Designing an antibody against a high-potential iron-sulfur protein

The target is a high-potential iron-sulfur protein from Gammaproteobacteria, one of a family of small electron carriers. The binder is an antibody Fv.

Target sequence: MEPDQSTGEQPTESSAADADADAADAQAGSQDASANETQPKLSEDSPQAKRLAYVHDADDVIASEQPRYEEGQQCTNCQLYQGTPDDEWAGCPLFAGKLVKGTGWCNAYAPRSG

Starting Fv: VH: QVQLQESGPGLVAPSQSLSITCTVSGFSRTIPIANWVRQPPGKGLEWLGMILLNGRTSYNSALKSRLSISKDNSKSQVFLKMNSLHTDDTARYYCARIDSDYDEYWGQGTTLTVSS VL: DIVLTQSPASLSASVGETVTITCRASGNIGKFLAWYQQKQGKSPQLLVYSASSLDDGVPSRFSGSGSGTQYSLKINSLQPEDFGSYYCQHDDVFLNTFGGGTKLEIK

Here is the predicted structure of the unmutated complex.
């Protein structure tokens, strides 16, 4: 016989599985906000992103326009980043309710203690 | 509609401490940034300090040894404490908050008089 | 620390005139300069952010300009409600400073 139940291994840890929209998952996750990773991603075009000159990729910073920028700065090494360096997206207290990209940057960058 | 209100003691004696509360009402969005600003009578605006949603603070360097800012997120309150008051600390004290959409709100301010 | 020097400290003008207030920063602050209006007895109100962007509801006769270390607020065709005090501000989230203010009075 053949128990090829091979990996019914599915992470069914969520009872909000109905939030999983296949095509867009655009409306998936609002109420599972218990984890930062389910929050919407910050848009570079949003008012808050523009006010702080946020970009998803620090390599897109124009240094002549951003006097506080220094090469090598990004959210993963920012004091305010609420993730580990391995997290591609995580929270930031300046953008409450939204995820910032770990490779991103904004004018409120604050280096981790050094 | 959003309303900010500062509340404080009004009159205190020199060498005592000030404690002012800033309360937000009519609001469900998170407020990541709160600033305290004061204005002595007939004079300009002076920034005192700020607090972020995560509790990080920063202070005006000239006043930092006497200032403490804290918060209670569950009550949407931010607190300013200032020790060792002088008569020069007589001013109107404002809180100003920036919400998660980066709209800026100011309270009407509360007056502190430091006098014997 | 950034220091902002505003000039003039006071200014008299008539309704209908155009006035310019300047703000000089002690170091390069890029576009991170704001302008506030404060009418007597009232809280400050934001006019301009990011050096030149008008806040919602601010009349188009106000305009901000500048970058680097030199900034100006221009008020075209002064109206009676424009008299009061004006402050420039630099805000890098963790440190904040205001200019000394400009009192604009009716001539």
């Amino acid at each position: 016989m053949e128990p090829d139940q091979s990996t019914g291994e599915q992470p069914t840890e969520s009872s909000a599985a109905d939030a999983d929209a296949d095509a867009a998952d655009a409306q998936a996750g609002s109420q599972d906000a218990s984890a930062n990773e389910t929050q919407p991603k910050l848009s570079e075009d949003s008012p808050q992103a523009k006010r702080l000159a946020y970009v998803h990729d620090a390599d897109d910073v124009i240094a002549s326009e951003q006097p506080r920028y220094e090469e090598g700065q990004q959210c993963t090494n920012c004091q305010l980043y609420q993730g580990t360096p391995d997290d591609e997206w995580a929270g930031c207290p300046l953008f409450a309710g939204k995820l910032v990209k770990g490779t991103g940057w904004c004018n409120a960058y604050a280096p981790r203690s050094g | 509609q959003v309303q900010l209100q500062e509340s404080g003691p009004g009159l205190v004696a020199p060498s005592q401490s000030l404690s002012i509360t800033c309360t937000v009402s009519g609001f469900s969005r998170t407020i990541p940034i709160a600033n305290w600003v004061r204005q002595p009578p007939g004079k300009g605006l002076e920034w005192l300090g700020m607090i972020l949603l995560n509790g990080r603070t920063s202070y005006n360097s000239a006043l930092k040894s006497r200032l403490s800012i804290s918060k209670d997120n569950s009550k949407s309150q931010v607190f300013l404490k200032m020790n060792s008051l002088h008569t020069d600390d007589t001013a109107r004290y404002y809180c100003a908050r920036i919400d998660s959409d980066y709209d800026e709100y100011w309270g009407q301010g509360t007056t502190l008089t430091v006098s014997s | 620390d950034i220091v902002l020097t505003q000039s003039p400290a006071s200014l008299s003008a008539s309704v209908g005139e155009t006035v310019t207030i300047t703000c000089r920063a002690s170091g390069n602050i890029g576009k991170f300069l704001a302008w506030y209006q404060q009418k007597q007895g009232k809280s400050p109100q934001l006019l301009v952010y990011s050096a030149s962007s008008l806040d919602d509801g601010v009349p188009s006769r106000f305009s901000g300009s500048g970058s680097g270390t030199q900034y100006s607020l221009k008020i075209n065709s002064l109206q009676p409600e424009d008299f009061g005090s004006y402050y420039c501000q630099h805000d890098d989230v963790f440190l904040n400073t205001f200019g000394g203010g400009t009192k604009l009075e009716i001539k």

The site combines helical residues, including Gln48, Arg51 and Leu52, with loops carrying Pro67, Arg68, Gln79, Leu80, Pro93 to Ala96 and Asn107 to Ala110. Numbering is sequential along each chain, and residues without a heavy-chain or light-chain label belong to the target.

All structures and binding changes here come from computation, not experiment. Each candidate is built on and compared with the incumbent, the best design so far.

In the starting Fv, heavy-chain Tyr102 lies against Gln48, Arg51 and Leu52 and hydrogen-bonds to Arg51 and the Leu94 backbone. Light-chain Phe32 touches Gln66 and Asn107, and light-chain Phe94 touches Ala108. Which way does heavy-chain Y102F + light-chain F32Q + light-chain F94W shift affinity?

Prediction: sharply upward, making this the incumbent. Heavy-chain Phe102 loses the hydrogen bonds but adds Phe95 to its packing, while light-chain Gln32 keeps only Asn107. Light-chain Trp94 spans Leu80, Ala108 and Ala110 and hydrogen-bonds to the Ala108 backbone. The pose shifts, and heavy-chain Glu104 pairs with Arg51. Better nonpolar coverage probably helps, though the replacements share the credit.

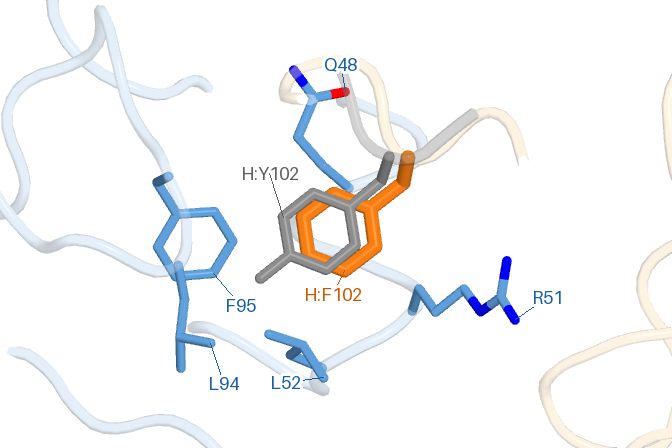
Heavy-chain Y102F near Gln48, Arg51, Leu52, Leu94 and Phe95, with the old side chain gray, the new one orange and target residues blue. Only one of the repeated predictions is pictured each time, with dashes for its possible hydrogen bonds; the discussion ignores those that don't recur across predictions.

Heavy-chain Thr30, in CDR-H1, rests on Ala96. Is heavy-chain T30H a weaker or stronger partner?

Prediction: apparently neither, so the incumbent stays. Histidine only grazes Ala96, suggesting that this contact contributes little.

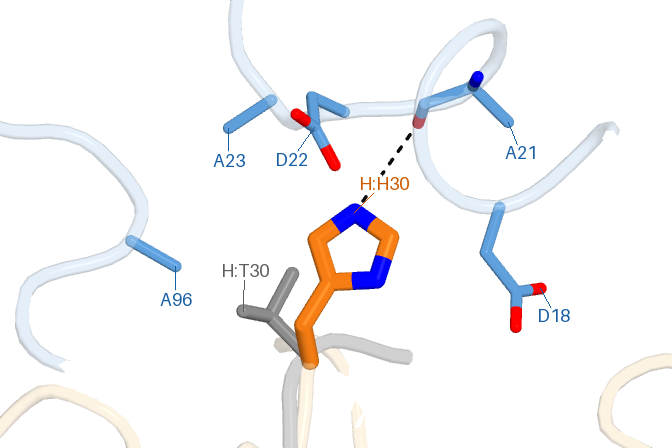
Heavy-chain T30H near Asp22, Ala23 and Ala96.

Light-chain Gly30 brushes Glu65, Gln66 and Pro67, and light-chain Asp91 brushes Arg51. Does light-chain G30D + D91T weaken or strengthen the association?

Prediction: it weakens it greatly. The antibody adopts a different pose, with the new aspartate against Glu65 and the threonine making no steady contact. Putting one acid beside another while removing an acid near Arg51 could be costly on both counts.

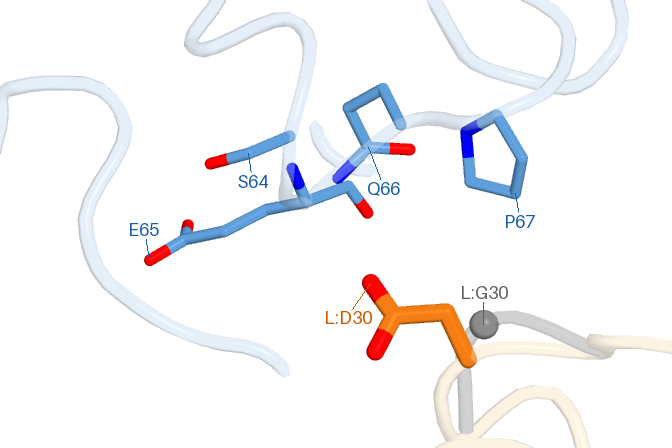
Light-chain G30D near Ser64, Glu65, Gln66 and Pro67.

Heavy-chain Thr30 still sits on Ala96. In which direction does heavy-chain T30K move affinity?

Prediction: neither, and threonine stays. Lysine keeps Ala96 and forms a salt bridge with Asp25. That partner lies in an acidic, probably flexible stretch, where an exposed ion pair may be worth little.

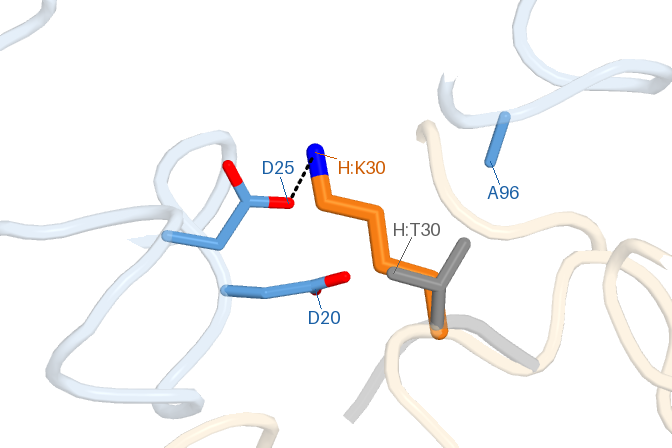
Heavy-chain T30K near Asp20, Asp25 and Ala96.

Heavy-chain Leu52, in CDR-H2, nestles against Leu80 and Leu94. Does heavy-chain L52Y make a weaker or stronger partner?

Prediction: much weaker, it appears. Tyrosine holds Leu94 but loses Leu80. The salt bridge from heavy-chain Glu104 to Arg51 also goes, as does light-chain Gln32's contact with Asn107. A long, polar-tipped ring probably fits these leucines poorly and displaces the wider interface.

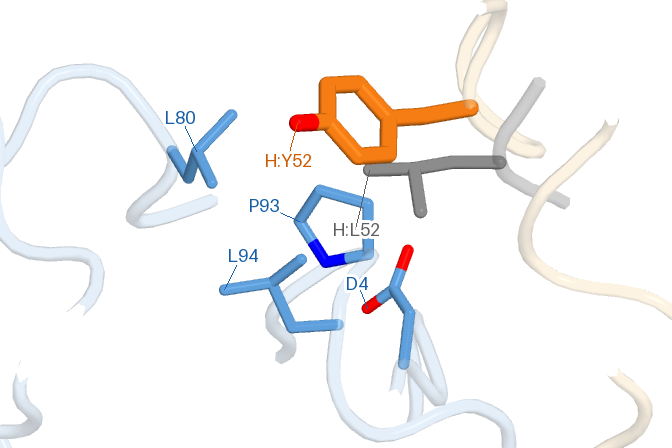
Heavy-chain L52Y near Leu80, Pro93 and Leu94.

Heavy-chain Thr30 contacts Ala96, heavy-chain Asp101 skims Gln48, and light-chain framework residue Tyr49 leans on Arg51. What does heavy-chain T30N + heavy-chain D101T + light-chain Y49F do to the association?

Prediction: little, and the incumbent holds. Asparagine leaves Ala96 and grazes Ala28, threonine skims Gln48, and phenylalanine still leans on Arg51. The tyrosine's ring may matter more than its hydroxyl.

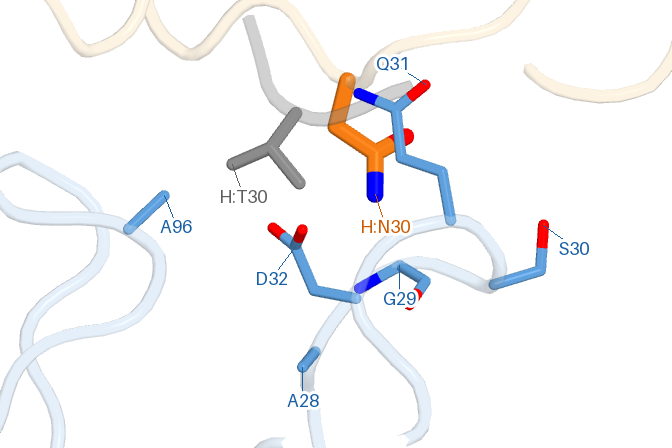
Heavy-chain T30N near Ala28 to Asp32 and Ala96.

Heavy-chain Gly55 has no steady contact, heavy-chain Phe102 fits against Gln48, Arg51, Leu52 and Phe95, and light-chain Asp92 forms a salt bridge with Arg68. Where does heavy-chain G55F + heavy-chain F102Y + light-chain D92P take affinity?

Prediction: steeply downward. The restored tyrosine packs only on Pro47, proline forfeits the salt bridge, and the new phenylalanine finds no partner. Light-chain Ser50 gains a hydrogen bond to the Lys50 backbone. The lost contacts plausibly explain the drop, but tyrosine fitted this site in the starting Fv, so its hydroxyl cannot simply be blamed.

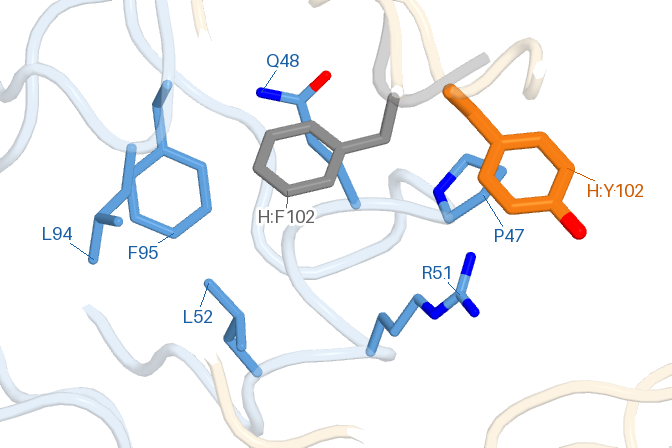
Heavy-chain F102Y near Pro47, Gln48, Arg51, Leu52 and Phe95.

Heavy-chain Ile51 makes no steady contact, heavy-chain Ser100 touches Ala96, and light-chain Trp94 covers Leu80, Ala108 and Ala110. Is heavy-chain I51K + heavy-chain S100T + light-chain W94K a weaker or stronger partner?

Prediction: far weaker, it seems. Heavy-chain Lys51 meets no target residue, and the threonine moves to Leu94. Light-chain Lys94 abandons the tryptophan's patch and lies against the like-charged Arg68, while heavy-chain Leu52 loses Leu80. Lost packing and repulsion probably outweigh a few contacts gained elsewhere.

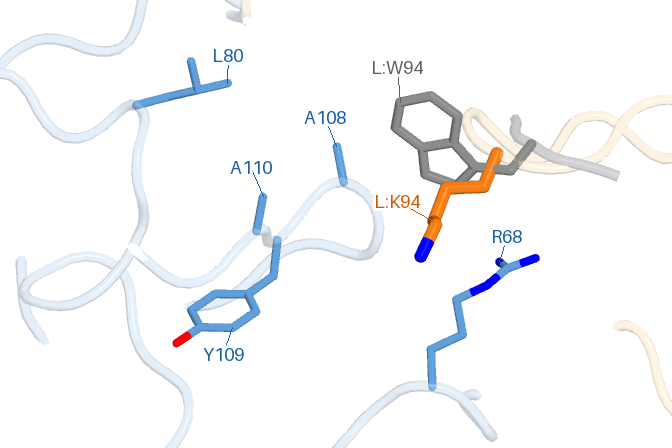
Light-chain W94K near Arg68, Leu80, Ala108 and Ala110.

Heavy-chain Ile31, in CDR-H1, has no lasting contact with the target. Does heavy-chain I31M weaken or strengthen the association?

Prediction: it strengthens it, and the candidate becomes the incumbent. Methionine makes no lasting contact either. The pose shifts, but the contacts do not explain the gain.

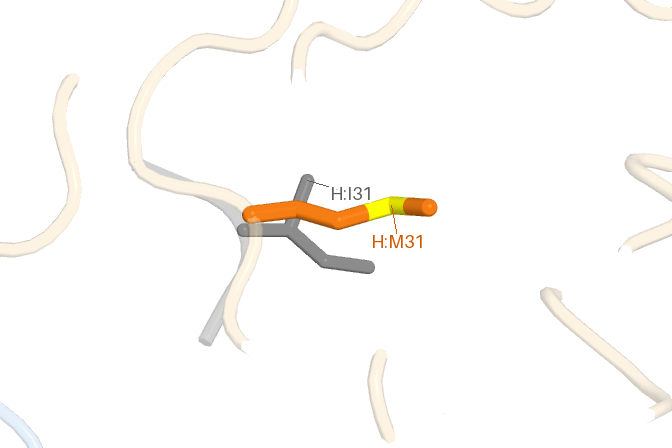
Heavy-chain I31M, with no target residue close enough to draw.

Heavy-chain Pro32 rests on Leu94, while heavy-chain Ala34 has no steady target contact. Which way does heavy-chain P32I + A34S shift affinity?

Prediction: upward, and both replacements carry forward. Isoleucine keeps Leu94, and serine stays clear of the target. Heavy-chain Leu53 gains Pro93, heavy-chain Asp101 hydrogen-bonds to Gln48, and light-chain Trp94 reaches Gln79. Meanwhile heavy-chain Thr30 slips off Ala96, and Arg51 loses its salt bridges to heavy-chain Glu104 and light-chain Asp91. The pair may reseat the loops, with improved packing outweighing the lost ion pairs.

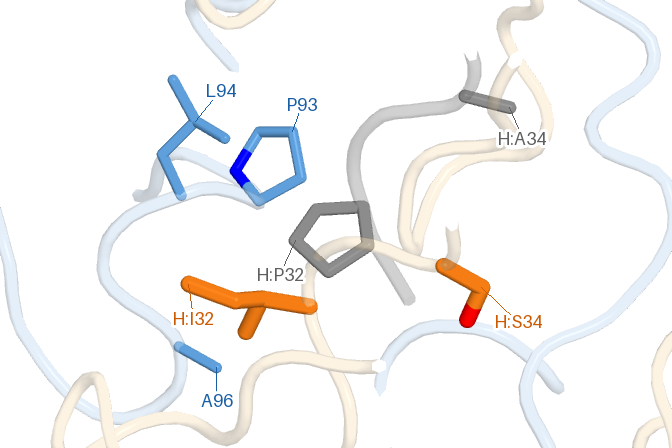
Heavy-chain P32I + A34S near Pro93, Leu94 and Ala96.

Heavy-chain Thr30 now only grazes Ala96, heavy-chain Asn54 touches Pro93, and heavy-chain Phe102 contacts Gln48, Arg51, Leu52 and Phe95. Does heavy-chain T30W + N54F + F102L make a weaker or stronger partner?

Prediction: apparently much weaker. Tryptophan reaches Ala23, Ala96 and Gly97, and the new phenylalanine adds Gln82. Leucine keeps Gln48 and Arg51 but loses Leu52 and Phe95. Extra contact at the rim probably cannot repay that nonpolar loss, although no replacement is isolated.

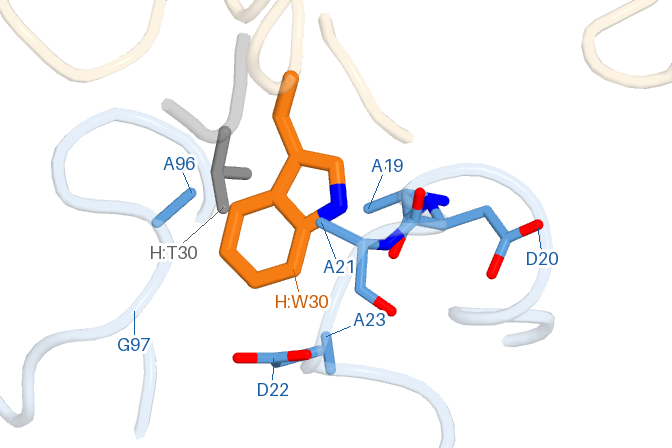
Heavy-chain T30W near Ala23, Ala96 and Gly97.

Heavy-chain Ser28 has no steady contact, heavy-chain Ser100 skims Gln48 and Ala96, and light-chain Val93 sits on Ala108. Does heavy-chain S28R + heavy-chain S100L + light-chain V93F loosen or tighten the association?

Prediction: it loosens it. Arginine finds no partner, leucine skims Gln48, and phenylalanine adds Leu52 and Leu94. Polar contacts form with Asp25 and Glu65, but heavy-chain Leu53 loses Pro93, heavy-chain Asp101 loses its bond to Gln48, and light-chain Asn28 loses Pro67. The added bulk may lever the antibody away from a better fit.

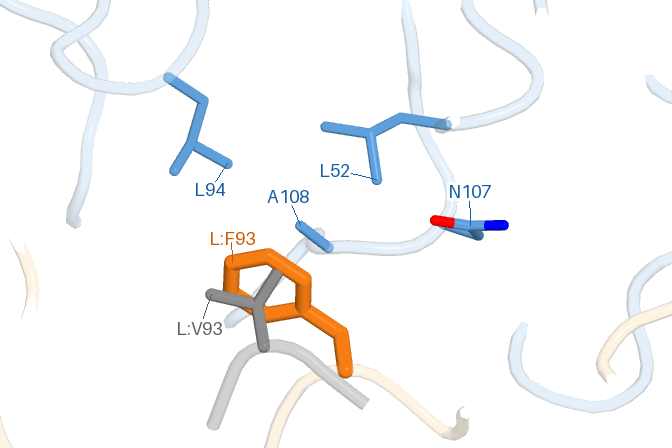
Light-chain V93F near Leu52, Leu94, Asn107 and Ala108.

Light-chain Trp94 spreads across Gln79, Leu80, Ala108 and Ala110 and hydrogen-bonds to the Ala108 backbone. In which direction does light-chain W94D move affinity?

Prediction: far downward. Aspartate trades all those contacts for a salt bridge with Arg68. Since the candidate with lysine here also fared poorly, the missing ring probably matters more than the charge replacing it.

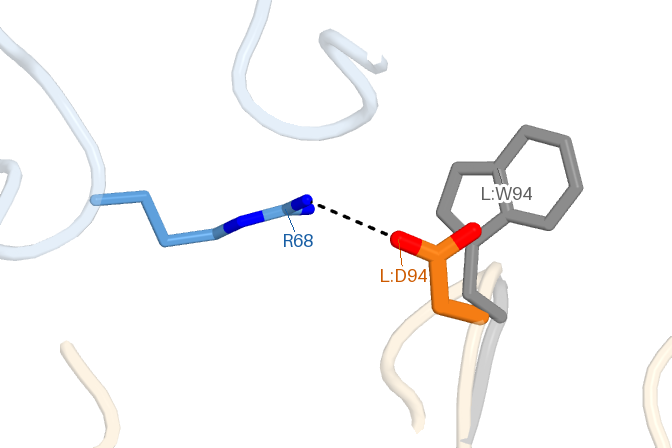
Light-chain W94D near Arg68.

Heavy-chain Ser28 stays clear of the target, heavy-chain Leu53 rests on Pro93, and heavy-chain Ser100 brushes Gln48 and Ala96. Is heavy-chain S28T + L53S + S100E a weaker or stronger partner?

Prediction: apparently neither, so the incumbent remains. Threonine stays clear, serine only grazes Pro93, and glutamate brushes the same neighbors. The leucine's contact with Pro93 seems dispensable in this combination.

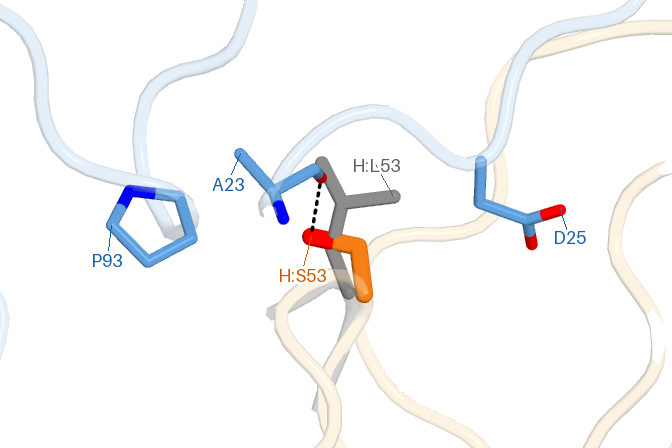
Heavy-chain L53S near Ala23, Asp25 and Pro93.

Heavy-chain Ser28 and Gly55 lack steady contacts, and light-chain Ile29 just reaches Pro67. Does heavy-chain S28P + heavy-chain G55N + light-chain I29L weaken or strengthen the association?

Prediction: it does neither, and none is kept. Proline and asparagine find no steady partners, and leucine just reaches Pro67, consistent with peripheral positions.

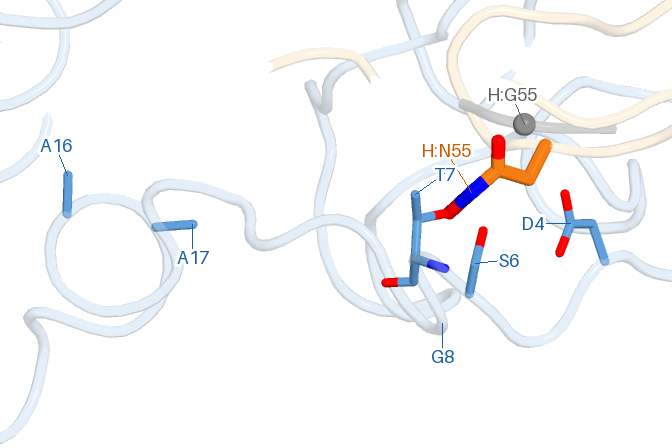
Heavy-chain G55N near Asp4, Ser6, Thr7 and Ala17.

The best design carries heavy-chain I31M + P32I + A34S + Y102F and light-chain F32Q + F94W. It is predicted to bind far better than the starting Fv, with a confidently modelled interface.

Final Fv: VH: QVQLQESGPGLVAPSQSLSITCTVSGFSRTMIISNWVRQPPGKGLEWLGMILLNGRTSYNSALKSRLSISKDNSKSQVFLKMNSLHTDDTARYYCARIDSDFDEYWGQGTTLTVSS VL: DIVLTQSPASLSASVGETVTITCRASGNIGKQLAWYQQKQGKSPQLLVYSASSLDDGVPSRFSGSGSGTQYSLKINSLQPEDFGSYYCQHDDVWLNTFGGGTKLEIK

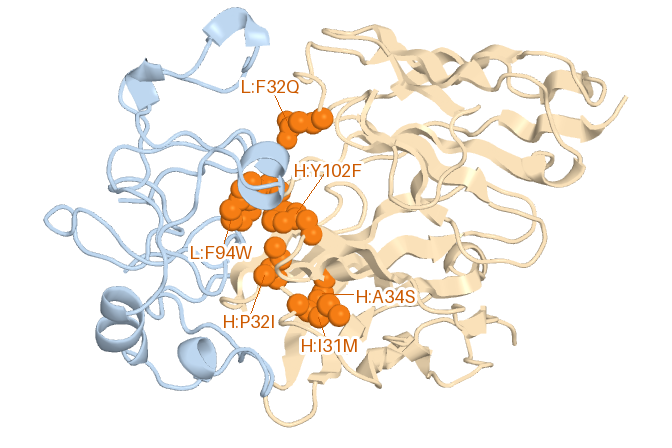
The final complex, with the target pale blue, the binder pale orange and side chains that differ from the start as orange spheres.

Against this target, the predictions favor well-fitted nonpolar side chains. Light-chain position 94 suits tryptophan, which covers Leu80, Ala108 and Ala110 while donating a hydrogen bond. Heavy-chain position 52 suits leucine, bridging Leu80 and Leu94, with heavy-chain Ile32 and Ile33 also on Leu94. Heavy-chain position 102 appears to suit phenylalanine, reaching Leu52 and Phe95, though it was never changed alone. Methionine is favored at heavy-chain position 31 despite making no steady contact.

Polar pairs complete the modelled interface: heavy-chain Arg56 with Gln79, heavy-chain Asp101 with Gln48, and light-chain Asp92 with Arg68. The predictions discourage trading the tryptophan for a charge, putting tyrosine at heavy-chain position 52 and, less certainly, placing like charges beside Glu65 or Arg68. Extra contacts at the rim, as from heavy-chain position 30, show little predicted benefit.